# Substitutions in a minibinder against a CHAT domain-containing protein

The surface covered by the binder consisted of an exposed β-strand near the target's C-terminus, the loop following it, and parts of neighbouring helices. The target was a CHAT domain-containing protein from Gammaproteobacteria, possibly a single domain of it, and the binder had 69 residues.

Target sequence: MDLLFVSANSRKEYIDVEREHRILQTLLDSGQHSLQALPAAEVSDLREALRINQTRRSFDALHFCGHASEEHGLHLRGRGQRTDYLKSGTLRGWLKNAGLGLVVLNACQSLSVAKSIASVVPVVIGTTREVRDIAARQFTRDFYTGLTSGLPVTSAFSGALDKQRPSSTPAYVLLQKSPER

Starting binder sequence: MTPEELERVLREFPAFREQAEGLPPDELIGVMSYDPETRILYARLPGLDFEVLPDGMAVVRAARARRRQ

Modelled complex:
């Protein structure tokens, strides 16, 4: 698995993106896997990475760690202390031919963005509600431990959910679109 | 639900097929229900709730935790 880790923090709500990055670094530190990173990512950074991947195919999965909202899509870094927004429709257009089999949106309330991009990405993982920072890192650790151990994506997802505390409103969802619809 | 409908879901949704592996067809049919008004197909697999929406998107999430005694 070749993963692009994209992170963007916010003054409004801090996320320990560096700990999540370190978790992924440790799990993918082998000759069979690779990790690239876009820390403090701006919209142009992500656009360029996806554009290049249309031909180079240097990564086949994307993991976003940051903030999202239904209205604005992904919250990325702007100049200085600003937030720039990447709307889900624009992101979908960039993903269409980028060669990704998996996108993980580890950002609170990312379901609407996940639904939008699932039309062009085979498997998308997102959240239906707010997820505590520690729980989000635990999901990342457990999910990618399963993937790097050779489990299929759905089995890795199920295994990560089994280790979360039981909830009447589970936060994480996996989306998959039928190839014939 | 009919066996033909089950076969179609298994063919079209690798997520469902993967989690349904090893379960008898009559058990799978027994945990599935179709709502003709919303056109949503529901299934409760071990540990997972599976929904197929009218647009052909499958949504997979953790099954609601069962209450302990």
């Amino acid at each position: 698995m070749d993963l692009l880790f994209v992170s963007a923090n916010s003054r409004k709500e801090y996320i320990d993106v560096e700990r999540e990055h370190r978790i992924l670094q440790t799990l993918l530190d082998s000759g069979q896997h690779s990790l690239q990173a876009l820390p403090a990512a701006e919209v142009s950074d992500l656009r360029e990475a996806l554009r290049i991947n249309q031909t180079r195919r240097s990564f086949d999965a994307l993991h976003f760690c940051g903030h999202a909202s239904e209205e604005h899509g992904l919250h990325l870094r702007g100049r200085g202390q600003r937030t720039d927004y990447l709307k889900s429709g624009t992101l979908r257009g960039w993903l269409k031919n980028a060669g990704l089999g998996l996108v993980v949106l580890n950002a609170c309330q990312s379901l609407s963005v996940a639904k939008s991009i699932a039309s062009v990405v085979p498997v998308v993982i997102g959240t239906t509600r707010e997820v505590r920072d520690i729980a989000a890192r635990q999901f990342t650790r457990d999910f990618y431990t399963g993937l790097t151990s050779g489990l299929p994506v759905t089995s890795a997802f199920s295994g990560a959910l089994d280790k979360q505390r039981p909830s009447s409103t589970p936060a994480y969802v996996l989306l998959q679109k039928s190839p014939e619809r | 639900m009919t066996p033909e409908e089950l076969e179609r879901v298994l063919r079209e949704f690798p997520a469902f097929r993967e989690q349904a592996e090893g379960l008898p067809p009559d058990e799978l049919i027994g945990v599935m229900s179709y709502d003709p008004e919303t056109r949503i197909l529901y299934a409760r697999l071990p540990g997972l709730d599976f929904e197929v929406l009218p647009d052909g998107m499958a949504v997979v999430r953790a099954a609601r935790a069962r209450r302990r005694q």

All structures and binding outcomes here were predicted by computer, and none was measured.

In the starting complex, the binder's fourth strand paired with the target's strand: binder G56, A58 and V60 formed backbone hydrogen bonds with target S178, Q176 and L174, respectively. The binder's second helix lay against target T154 and S155. Throughout, residue numbers above 100 belong to the target and lower ones to the binder. Each trial made one substitution in the template, meaning the best design up to that point.

## Trial 1: L to H at position 53

The takeaway for L to H at position 53 was that predicted binding improved. Neither side chain, in the binder's third strand, made a lasting contact with the target. Elsewhere, binder R11 gained a salt bridge with target E180, E12 packed against E180, and L48 reached target F157. The benefit was therefore probably indirect. H53 entered the template.

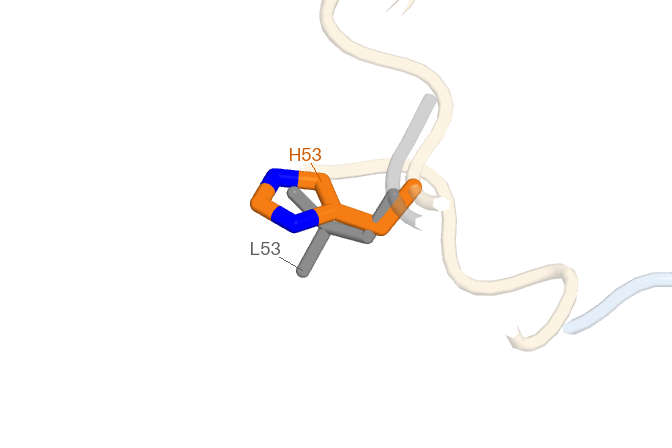
L to H at position 53, with the old side chain gray and the new one orange; target residues, blue in these close-ups, are too distant to appear here. Throughout, dashed lines are the polar contacts of just the one model drawn; only those that persist from model to model count as bonds in the text.

## Trial 2: D to F at position 55

With D to F at position 55, affinity was estimated to be far lower than the template's. D55, in the loop before the pairing strand, had only grazed target K177 and R181, and phenylalanine found no stable partner. Binder E12, L48 and A62 also lost packing. A small, acidic residue may have suited this loop and its basic neighbours better than an aromatic ring.

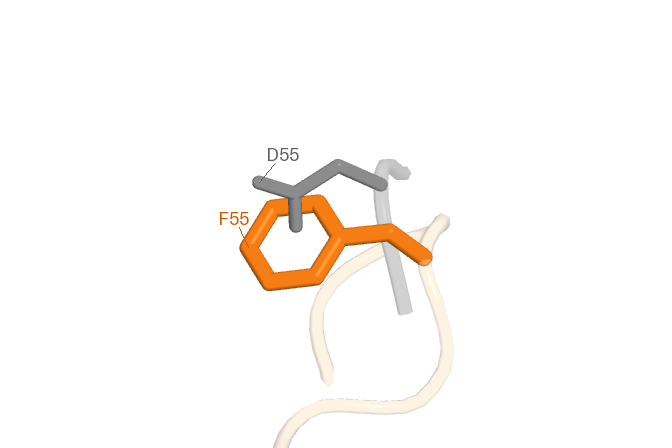
D to F at position 55, with no target residue near enough to be drawn.

## Trial 3: E to R at position 12

With E to R at position 12, predicted affinity fell. E12, in the first helix, lay near the like charge of target E180, so a positive residue might have seemed attractive. However, glutamate had hydrogen-bonded to target S178 and packed against S178 and E180, whereas arginine merely brushed that loop. The salt bridge from binder R11 to E180 also disappeared.

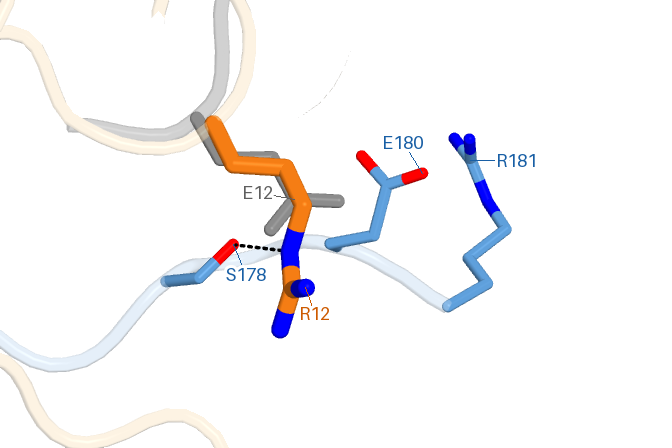
E to R at position 12, beside target S178, E180 and R181.

## Trial 4: G to P at position 56

For G to P at position 56, the computed verdict was a severely impaired binder. G56 had formed a backbone hydrogen bond with target S178, and the variant could not be placed on the target with confidence. Proline lacks an amide hydrogen and restricts the backbone, so it probably could not take glycine's place in the strand pairing.

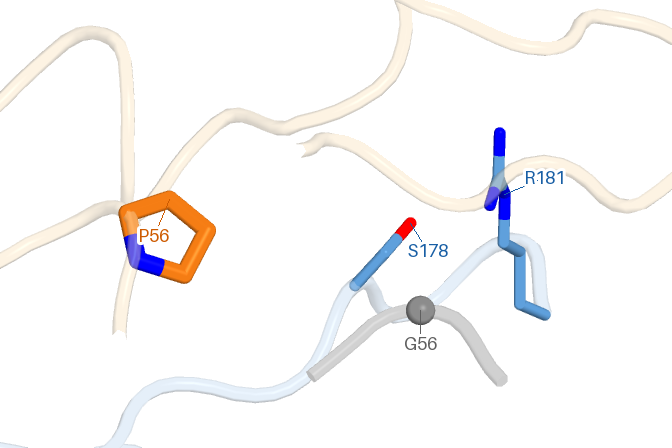
G to P at position 56, overlaid on the template's pose near target S178 and R181.

## Trial 5: M to L at position 57

Modelled binding strength with M to L at position 57 seemed level with the template's. In the pairing strand, methionine had packed against target A118 and K177. Leucine kept K177 and exchanged A118 for K115, while binder L48 lost touch with target F157. Either side chain could apparently rest against the hydrocarbon portions of lysines. The template kept M57.

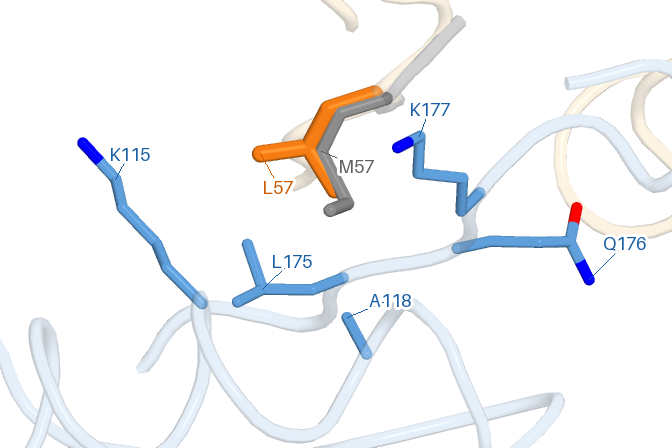
M to L at position 57, among target K115, A118, L175 and K177.

## Trial 6: Q to M at position 19

Q to M at position 19 improved predicted binding. Both residues packed against target T154 from the second helix, so no new partner explained the gain. A nonpolar side chain may simply have suited the threonine's methyl group better than an amide did. M19 joined H53 in the template.

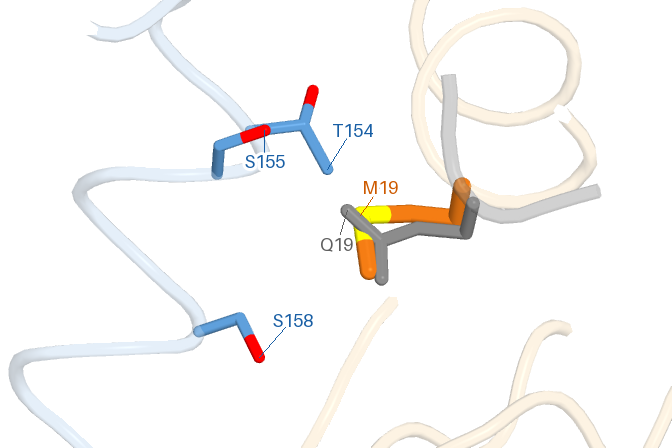
Q to M at position 19, near target T154, S155 and S158.

## Trial 7: E to R at position 12, in the M19 template

The estimated affinity with E to R at position 12 was far below that of the updated template. This time arginine did hydrogen-bond to target S178, but the packing against E180 was lost, as were binder R11's salt bridge and F13's contact with target Q176. Keeping a hydrogen bond to S178 was evidently not enough.

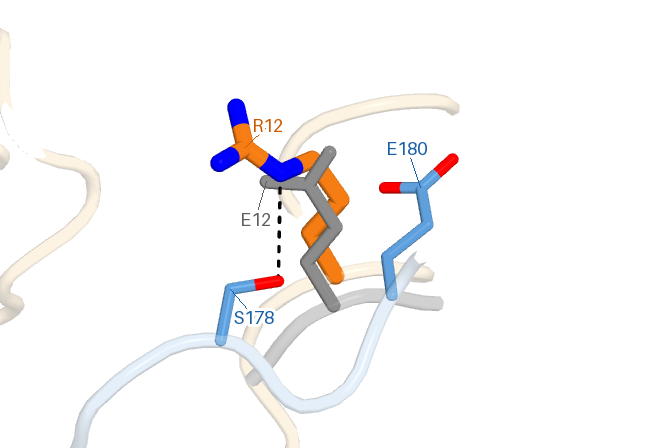
E to R at position 12 in the updated template, beside target S178 and E180.

## Trial 8: A to S at position 62

With A to S at position 62, computed affinity dropped. At the far end of the pairing strand, alanine had packed against target L161 and P170. Serine retained only P170, and binder L48 lost target F157. A hydroxyl group was probably a poor match for this nonpolar patch.

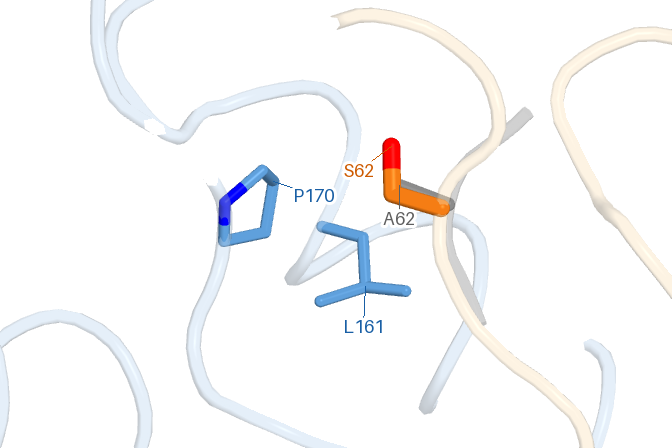
A to S at position 62, next to target L161 and P170.

## Trial 9: M to L at position 57, in the M19 template

M to L at position 57 again yielded an equivalent binder in the prediction. Methionine now touched target K115, A118, L175 and K177, while leucine reached just the lysines, and binder A15 lost its packing on target T154. The narrower contact carried no clear penalty, and M57 stayed.

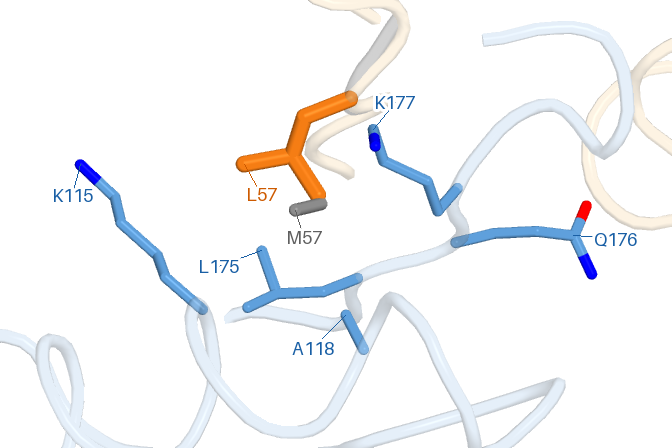
M to L at position 57 in the updated template, among target K115, A118, L175 and K177.

## Trial 10: M to Y at position 57

Predicted binding with M to Y at position 57 also appeared level with the template's. Tyrosine gave up target L175 but packed against K115, A118 and K177 and hydrogen-bonded to the K115 backbone. Binder D55 gained a salt bridge with K115, while contacts along the second helix were rearranged, including the loss of E18's bond to the target S155 backbone. Gains and losses may have cancelled, and the template was unchanged.

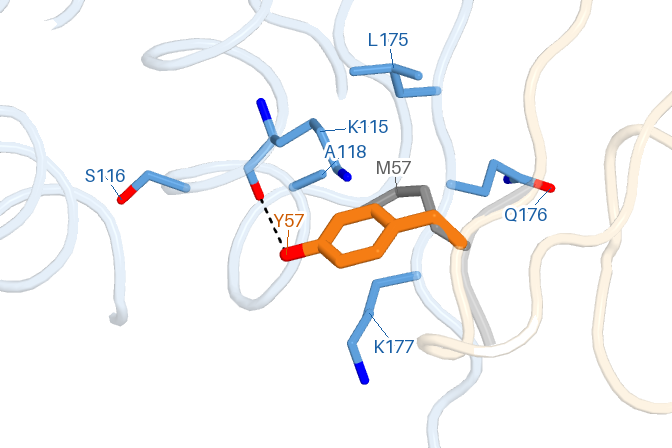
M to Y at position 57, near target K115, S116, A118 and K177.

## Trial 11: E to D at position 18

The result for E to D at position 18 was that predicted binding deteriorated sharply. From the second helix, E18 had hydrogen-bonded to the backbone of target T154 and S155 and to the T154 side chain. A carboxylate suits the start of a helix, where amide groups are exposed. Aspartate kept only the packing against target P152, and binder R11, E12 and F13 lost contacts too. With the same charge but one methylene fewer, it probably could not reach.

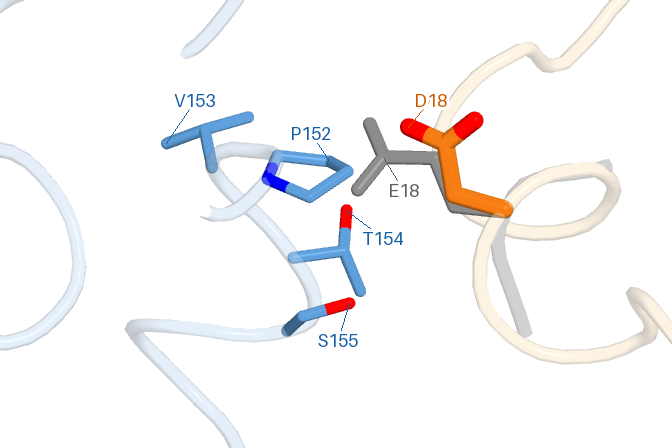
E to D at position 18, facing target P152, V153, T154 and S155.

## Trial 12: E to H at position 12

The variant with E to H at position 12 had an estimated affinity far below the template's. Histidine made a hydrogen bond with target S178 involving the backbone, but did not pack against E180. As with arginine in this template, the R11 salt bridge and F13's contact with target Q176 vanished.

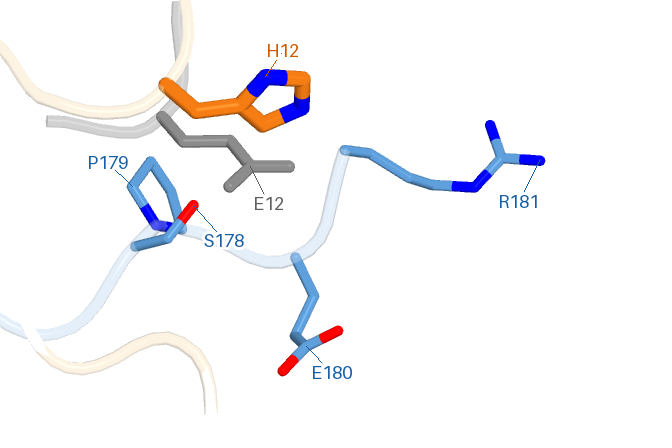
E to H at position 12, beside target S178, P179, E180 and R181.

## Trial 13: E to Q at position 12

With E to Q at position 12, modelled affinity fell steeply. Glutamine has nearly glutamate's shape without its charge, yet it made only glancing contact with target S178 and E180, and the same R11 and F13 contacts were lost. Together, the replacements suggested that the carboxylate itself helped to organise this part of the interface.

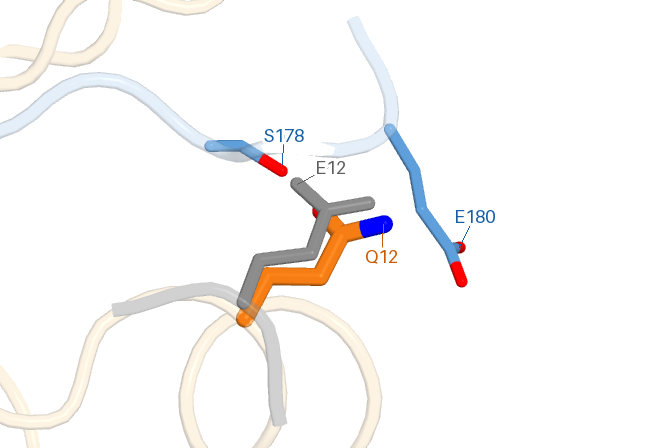
E to Q at position 12, beside target S178 and E180.

## Trial 14: V to I at position 60

The computed verdict on V to I at position 60 was an equivalent binder. Isoleucine preserved valine's backbone hydrogen bond and packing with target L174 and added F157. Binder R11's salt bridge, E12's hydrogen bond and A15's packing on target T154 were lost, perhaps offsetting that gain. The template kept V60.

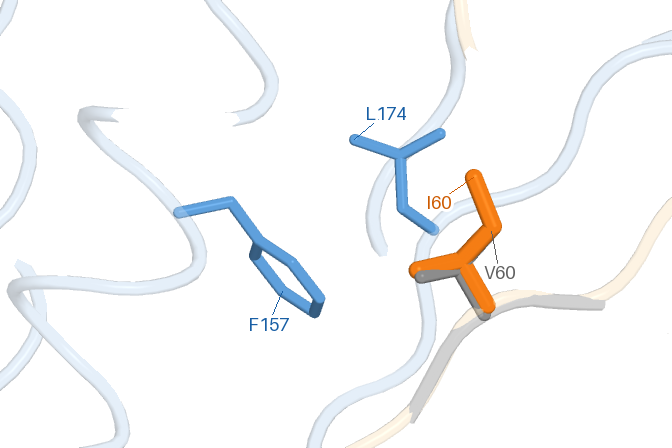
V to I at position 60, against target F157 and L174.

## Trial 15: G to Q at position 56

Predicted binding with G to Q at position 56 seemed far weaker than the template's. As with proline, no reliable bound arrangement emerged to replace the one in which G56 bonded to target S178. Glutamine has an amide hydrogen, so the shared difficulty was more likely a lack of room or a backbone shape that favoured glycine.

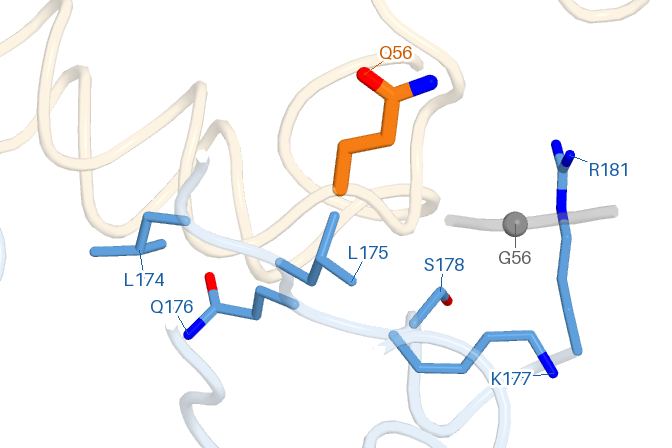
G to Q at position 56, overlaid on the template's pose near target Q176, K177, S178 and R181.

## Trial 16: L to H at position 48

L to H at position 48 greatly weakened predicted binding. From the third strand, leucine had packed against target F157 and S158, but histidine kept only S158. Binder F13 and M57 also lost contacts. The flat, polar ring appeared to fit this helix face poorly.

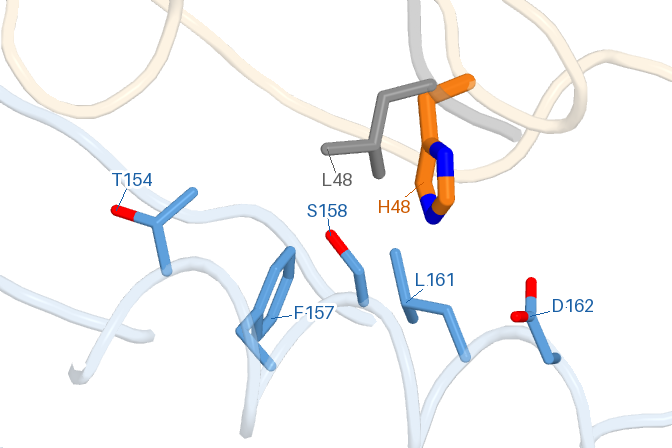
L to H at position 48, facing target F157, S158 and L161.

## Trial 17: L to F at position 48

With F in place of L at position 48, affinity was estimated to be much lower than the template's. Phenylalanine likewise kept target S158 and lost F157, while binder R11, E12 and F13 lost contacts. Since a nonpolar ring fared badly too, leucine's shape probably mattered beyond its hydrophobicity.

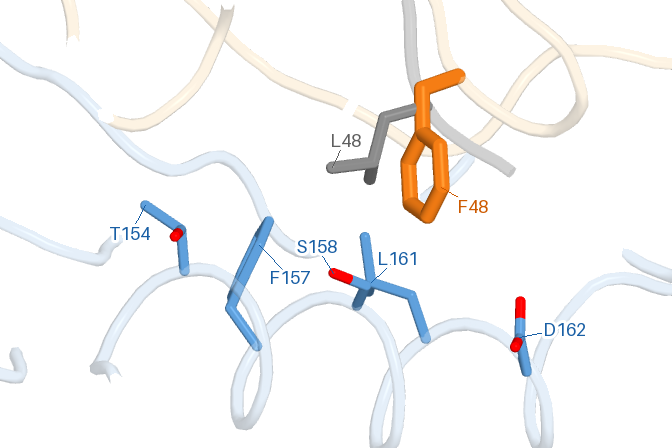
L to F at position 48, facing target F157, S158 and L161.

## Trial 18: V to L at position 60

With V to L at position 60, predicted affinity declined. The backbone hydrogen bond to target L174 survived, but the packing against it did not, and binder L48 lost target F157. Valine and isoleucine both branch at the β-carbon and favour strands, which may explain why they fitted better than leucine.

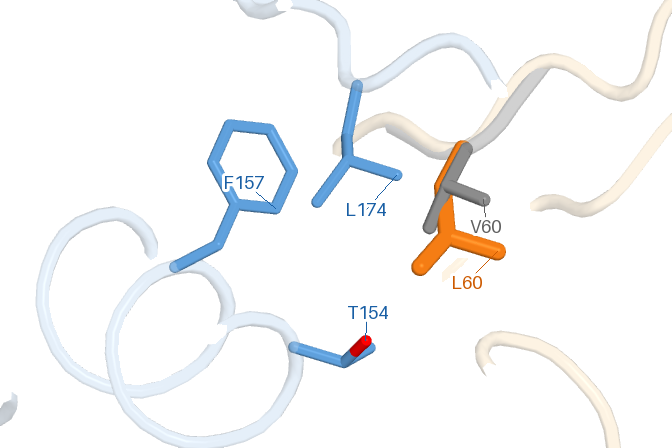
V to L at position 60, near target T154, F157 and L174.

## The final design

The best design carried L to H at position 53 and Q to M at position 19. It was predicted to bind far better than the starting design, with a confidently modelled interface.

Final binder sequence: MTPEELERVLREFPAFREMAEGLPPDELIGVMSYDPETRILYARLPGLDFEVHPDGMAVVRAARARRRQ

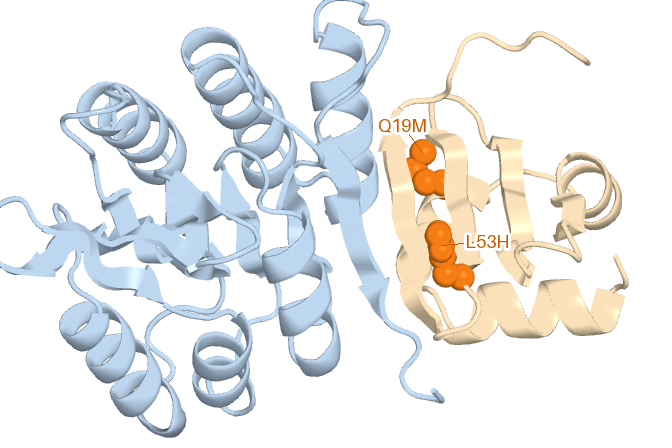
The final complex, with the target pale blue, the binder pale orange and the substituted side chains H53 and M19 as orange spheres.

## What the target wants from a binder

The predictions favoured a binder strand paired with target L174, Q176 and S178. Along that strand, they preferred glycine at position 56 over proline or glutamine, valine or isoleucine at 60 over leucine, and alanine at 62 over serine. Position 57 was permissive, accepting methionine, leucine or tyrosine.

Beside the strand, they favoured glutamate at position 18, long enough to reach the backbone of target T154 and S155, methionine at 19 against T154, and leucine at 48 against F157 and S158. Near target S178 and E180, glutamate at position 12 outperformed every replacement tried, despite the nearby like charge. Histidine at 53 and aspartate at 55 were preferred with little or no direct contact. The changes to avoid, by these predictions, were shortening E18, removing the charge of E12, giving position 56 a side chain, and placing aromatic rings at 48 or 55.